The target is a bacterial peptidase A2 domain-containing protein.

Target sequence: MIVIPYTILPGKPKPVHLPFARIKLNYKKTHKMTPVPVTALIDSGADVCFCNDMIGTWLGIKFKKDGSEKQFRTANKTKFNAIPFTVTLIAYGKTYDCKFYFTDVLPRHTPIILGQVGFFDHFKITFDYSKNEITLI

Starting minibinder: DADDLSAFREIMVQTFYEFVAELAKSVKNPKKSRQLASITTKLYNIANAPMVTDKLYQELKKLFLRAVKILNEAEEEARAQ

Backbone model:
């Protein structure tokens, strides 16, 4: 059982509290890993996991226009495209292969979004905003 | 909302700054080390800007990709030795 606090970011009229995790990614084909933990939004409203494509470029992922691109929509009806690759997710005592959708335009401008398939299907997650606590099992 | 976007863009800037700063520690080539230090300083300045505009965010992306290119070249040089 892991308990982490919400992350406080500046905002107007007052700070916002956001459910951020710190995770690492590794790409088995190149043996490259994110050199530091990367801030990721835990988002039950995302069907899948997303990652900024520049992180993919560091990992040595070669993005090809070969028809693997998939279109997604945000809640604001904004459309964007993303390309799937399987990477190893390293988080909170678990290590497993996870499909991430890589894109230059992430909703909410976060480096990583942890969604239902890939994160919520590997962790039991409790959001206790009143205690400023997120529990991961 | 512009305030919400600014807060998330700070996370993006911090992420790329931390990547380059950490990876630059192992670069021995003096010219490449100076190039990465310059990029790290520019990323730090973007992180501390009053607002991360669209223009600054695009500049951050360019700086990061330039740093990745330099880091890959440095890795190839080290492997050849």
């Amino acid at each position: 059982m892991i308990v982490i606090p919400y992350t406080i970011l500046p905002g107007k009229p007052k700070p916002v509290h956001l459910p951020f995790a710190r995770i690492k990614l590794n790409y088995k084909k190149t043996h490259k890993m994110t050199p530091v933990p990367v801030t990721a939004l835990i988002d039950s409203g995302a069907d899948v996991c997303f990652c900024n494509d520049m992180i993919g470029t560091w990992l040595g992922i070669k993005f090809k226009k070969d028809g693997s691109e998939k279109q997604f929509r945000t809640a604001n009806k904004t459309k964007f495209n993303a390309i799937p690759f399987t990477v190893t997710l390293i988080a909170y005592g678990k290590t497993y292969d996870c499909k991430f959708y890589f894109t230059d335009v992430l909703p909410r401008h976060t480096p990583i979004i942890l969604g239902q398939v890939g994160f919520f299907d590997h962790f039991k997650i409790t959001f206790d905003y009143s205690k400023n606590e997120i529990t991961l099992i | 909302d512009a305030d919400d976007l600014s807060a998330f863009r700070e996370i993006m800037v911090q992420t790329f700054y931390e990547f380059v700063a950490e990876l630059a520690k192992s670069v021995k080539n003096p010219k490449k080390s100076r190039q990465l230090a310059s990029i790290t300083t520019k990323l730090y300045n973007i992180a501390n800007a009053p607002m991360v505009t669209d223009k600054l965010y695009q500049e951050l992306k360019k700086l990061f990709l330039r740093a990745v290119k330099i880091l890959n070249e440095a890795e190839e040089e080290a492997r050849a030795q």

Every structure and binding effect described here is predicted by computation, not measured.

The first mutant combines R9H, L65F and V68N and is inferior by the score, so the starting design remains the baseline. His9 loses the arginine's contact with target His109, Phe65 keeps target Met54 but loses Thr57, and Asn68 sets a polar amide against target Trp58. Any of these could be responsible.

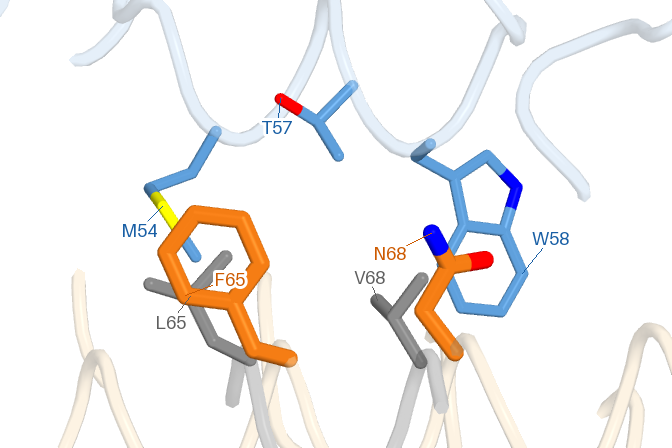
L65F and V68N (old side chains gray, new ones orange) beside target Met54, Thr57 and Trp58 (blue). Throughout, dashed lines are the polar contacts of just the one model drawn; the text follows the consensus of the predictions, so the two can differ.

F64Y, in helix 3, is predicted to stabilize the complex and joins the baseline. The phenylalanine lies against target Met54 and Trp58. Tyrosine gives up Trp58 but keeps Met54 and hydrogen-bonds to its backbone, so the added hydroxyl is the likely source of the gain.

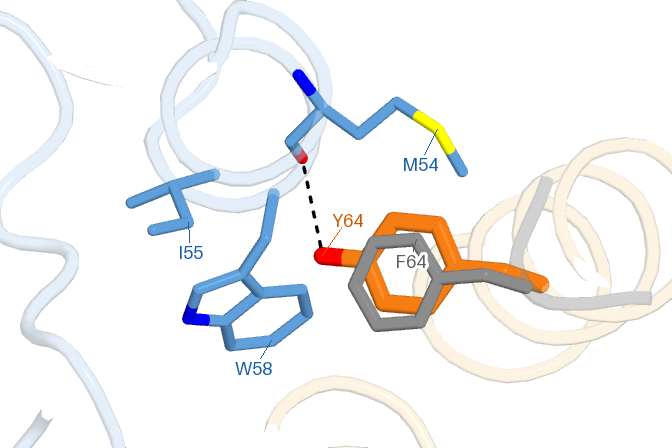
F64Y with target Met54, Ile55 and Trp58.

Together, I11Q, M12W and V68F are predicted to destabilize the complex greatly. Gln11 hydrogen-bonds to target Thr39 but loses Pro111 and brings polarity to nonpolar Leu9 and Phe20. Trp12 trades target Asn52 for backbone hydrogen bonds to His109 and Thr110, while Phe68 adds target Thr57. Burying an amide or fitting larger rings may cost more than the new bonds repay.

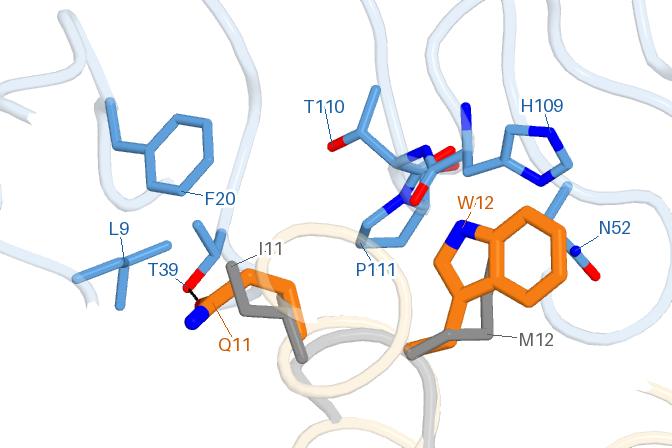
I11Q and M12W among target Leu9, Phe20, Thr39, His109 and Pro111.

T15L leaves the score about level and is not kept. In helix 1, leucine retains the threonine's contact with target Pro111 and adds Val38. Binder Phe19 meanwhile loses target Ile55, perhaps cancelling the benefit.

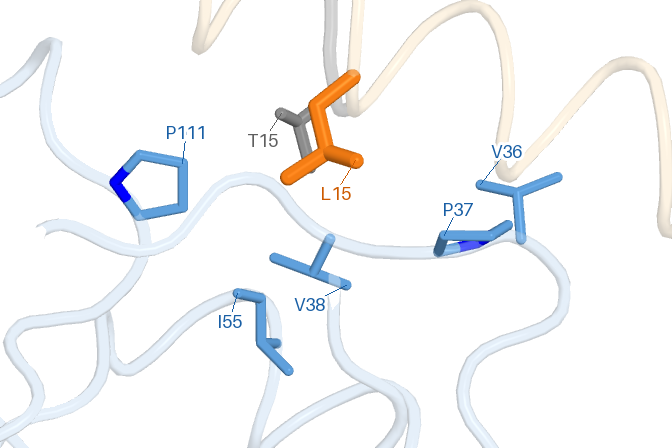
T15L near target Val38, Ile55 and Pro111.

D1A with D4E makes no appreciable predicted difference, and the baseline stands. Neither aspartate has a steady partner on the target. Ala1 finds none either, and the longer Glu4 only grazes target Pro10 and Val16.

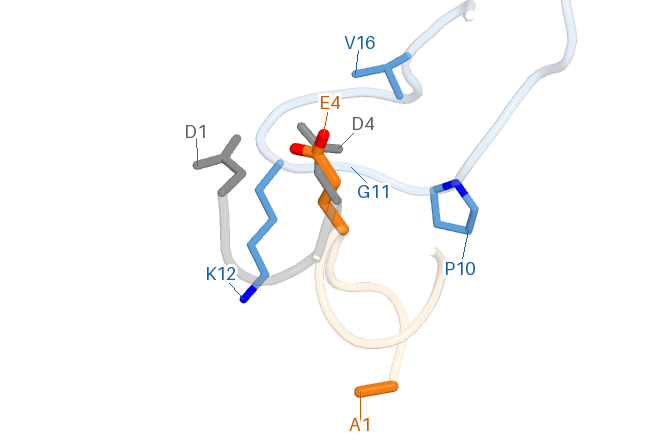
D4E and D1A by target Pro10, Gly11, Lys12 and Val16.

The L71T mutant scores much like the baseline and is set aside. Leucine only brushes target Trp58, whereas threonine rests against it, and binder Glu18 gains a salt bridge to target Arg22. Neither addition brings a clear predicted benefit.

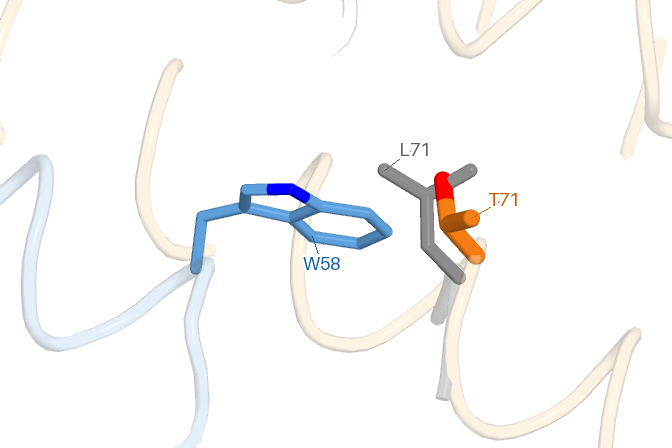
L71T next to target Trp58.

F8L, M12F and Y64F are jointly neutral by the score and are not adopted. Leu8 keeps target Leu18 and Phe20, exchanging Arg108 for Leu9 and His109. Phe12 spreads onto target Met54, Arg108 and Thr110, while Phe64 forfeits the backbone hydrogen bond. Broader packing from helix 1 may offset that loss.

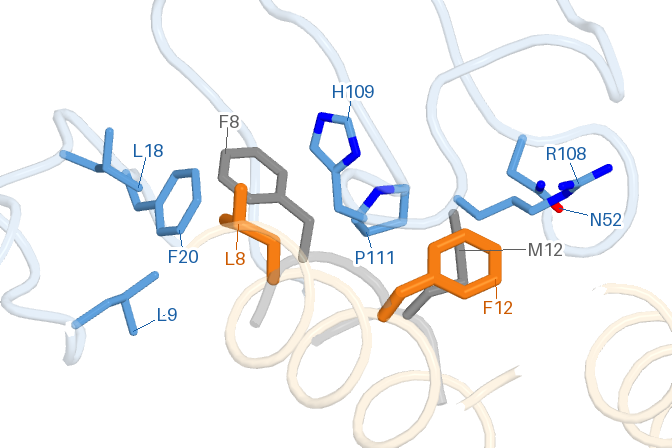
M12F and F8L amid target Leu18, Phe20, Asn52, Arg108 and His109.

Pairing D4A with V68A is predicted to destabilize the complex. Binder position 4 has no steady contact before or after, but Ala68 falls short of target Trp58, which valine reaches. Binder Phe19 and Leu65 also lose target Ile55 and Thr57, respectively. Thinner packing on this target helix is the likelier cause.

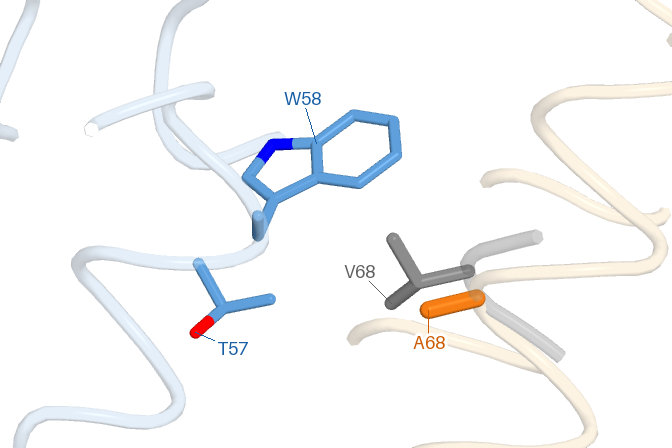
V68A opposite target Thr57 and Trp58.

With D1N and D3I, the mutant is superior by the score and becomes the baseline. The aspartates hardly engage the target. Asn1 now lies along target Lys12, Pro13 and Lys14, hydrogen-bonding to the Lys14 backbone, and Ile3 meets target Val16 and His109. Binder Ala2 and Asp4 add backbone hydrogen bonds to target Lys12 and Pro10, suggesting that the pair fastens the N-terminus to this loop.

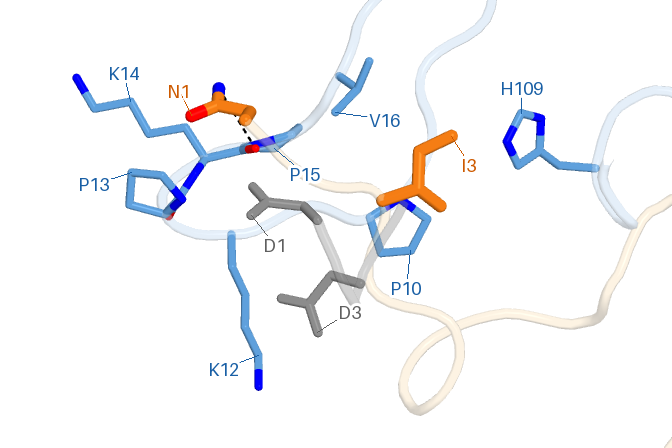
D3I and D1N along target Lys12, Pro13, Lys14, Val16 and His109.

Predicted stability hardly moves with L23Q, so leucine stays. Glutamine keeps target Trp58 but loses Pro35. Elsewhere, binder Asn1 loses loop contacts while binder Phe8 gains target Leu18, Phe20 and Arg108, possibly an even trade.

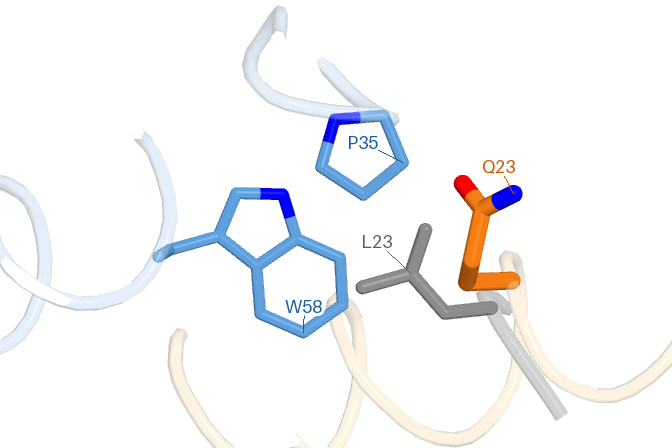
L23Q beside target Pro35 and Trp58.

Y64F alone is inferior by the score. Phenylalanine regains target Trp58 but cannot hydrogen-bond to the Met54 backbone, which supports the hydroxyl's value. The distant binder Asn1 also loses loop contacts.

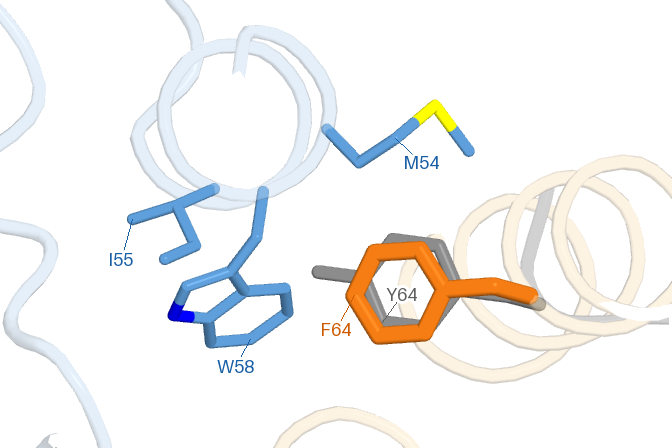
Y64F with target Met54, Ile55 and Trp58.

Combining L23Q and Y64F roughly ties the baseline, which is retained. Gln23 again loses target Pro35, Phe64 lacks the hydrogen bond, and binder Asn1 sheds loop contacts. These changes do not explain why the pair fares better than Y64F alone.

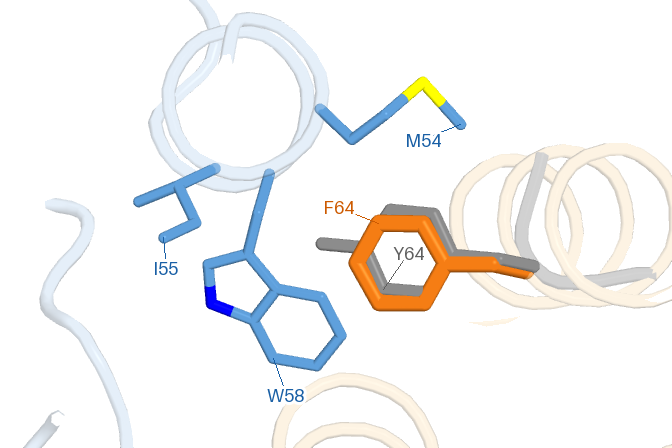
Y64F in the double mutant, near target Met54, Ile55 and Trp58.

N1D, D4L and L60A together are predicted to stabilize the complex, and all are carried forward. Asp4 in the baseline has a salt bridge to target Lys12 and a backbone hydrogen bond to Pro10; Leu4 instead settles against target Leu9 and Val16. Asp1 bonds to the target Lys12 backbone, binder Ile3 shifts onto target Pro10 and Lys12, and binder position 60 still has no steady contact. Covering nonpolar surface plausibly helps, though no edit is isolated.

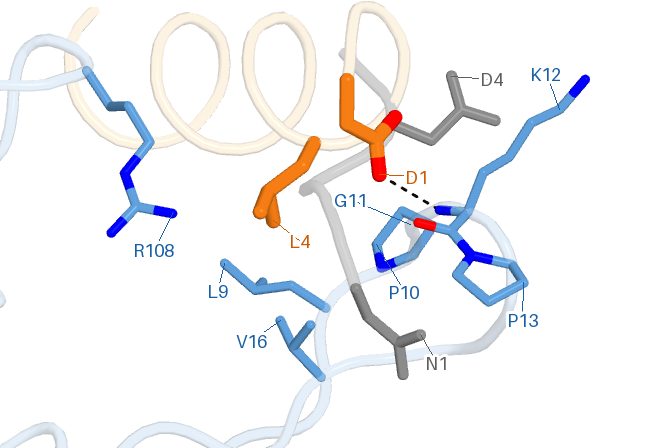
D4L and N1D by target Leu9, Pro10, Lys12 and Val16.

E18M has little predicted effect and is dropped. Glutamate skims target Arg22, Val36 and Pro37, while methionine makes firmer contact with Val36, apparently too small a gain to matter.

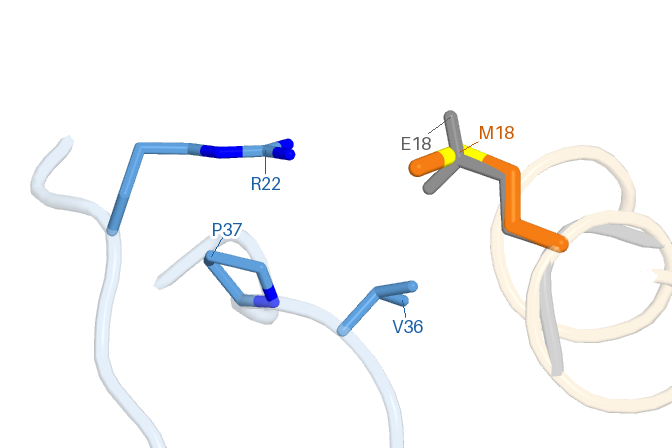
E18M facing target Arg22, Val36 and Pro37.

A2P plus I3V scores about even, leaving the baseline unchanged. Binder position 2 has no steady partner either way. Val3 covers the same target residues as isoleucine, Pro10 to Lys12, so the smaller branched side chain seems sufficient.

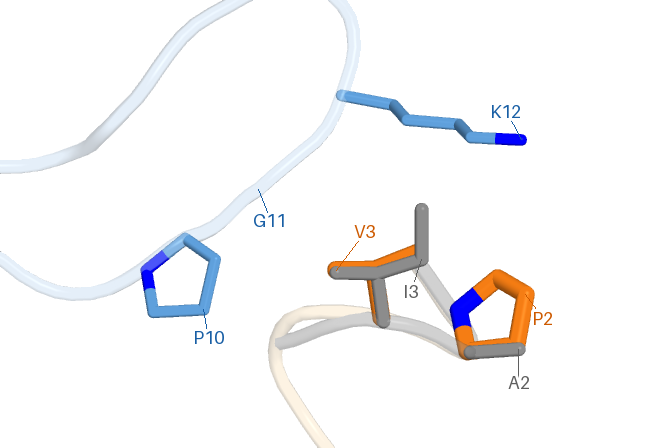
I3V and A2P alongside target Pro10, Gly11 and Lys12.

The mutant carrying F8E and K61R is predicted to be about as stable as the baseline and is not kept. Glu8 leaves target Leu9, Leu18 and Phe20 for a salt bridge with Arg108 and a hydrogen bond to the His109 backbone. Arg61 keeps target Met54 and adds a salt bridge to Asp53. These polar contacts may compensate for the lost aromatic packing.

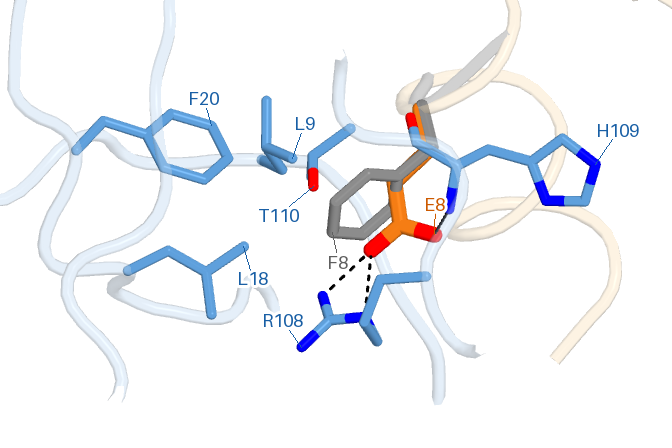
F8E among target Leu9, Leu18, Phe20, Arg108 and His109.

L4D with Y64F is predicted to destabilize the complex. Asp4 abandons target Leu9 and Val16 and only grazes Pro10 and Gly11, and binder Ala7 also loses target Leu9. Phe64 again lacks the bond to target Met54. Both edits may contribute.

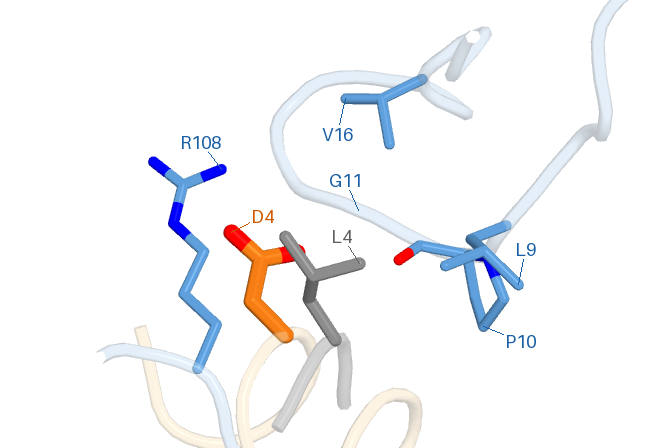
L4D near target Leu9, Pro10, Gly11 and Val16.

The best design carries D3I, D4L, L60A and F64Y, with position 1 back at aspartate. It is far superior to the start by the score, and its interface is confidently predicted.

Final sequence: DAILLSAFREIMVQTFYEFVAELAKSVKNPKKSRQLASITTKLYNIANAPMVTDKLYQEAKKLYLRAVKILNEAEEEARAQ

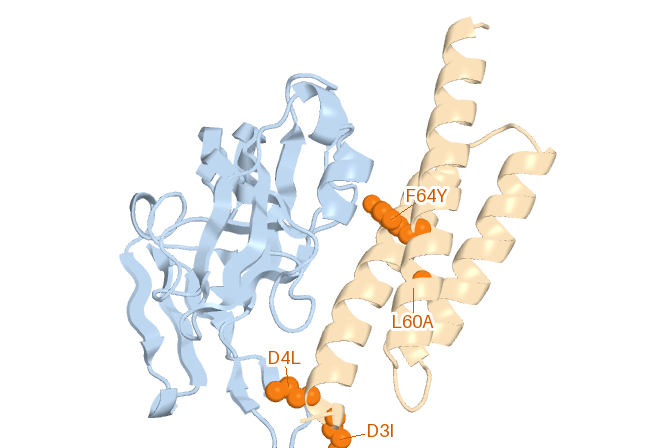
The final complex, with the target pale blue, the binder pale orange and side chains differing from the start as orange spheres.

The predictions favor a largely nonpolar face on helix 1. At its start, they favor a branched side chain at position 3 against the target's Pro10 to Lys12 loop, and leucine at 4 against target Leu9 and Val16. Binder Phe8, Ile11 and Met12 cover the surface around target Phe20 and Pro111, while binder Phe19 spans target Pro35 and Trp58. On helix 3, the best-supported preference is tyrosine at 64, hydrogen-bonded to the target Met54 backbone, with aliphatic residues retained at 65 and 68.

Binder positions 15, 18, 23 and 71 tolerate the substitutions tried, as does 8 alongside other edits. The predictions argue against removing the Tyr64 hydroxyl. Less certainly, since these edits come in groups, they also disfavor aspartate in place of Leu4, a polar residue at 11, tryptophan at 12, His9, Phe65, and replacing Val68 with a smaller, polar or aromatic side chain.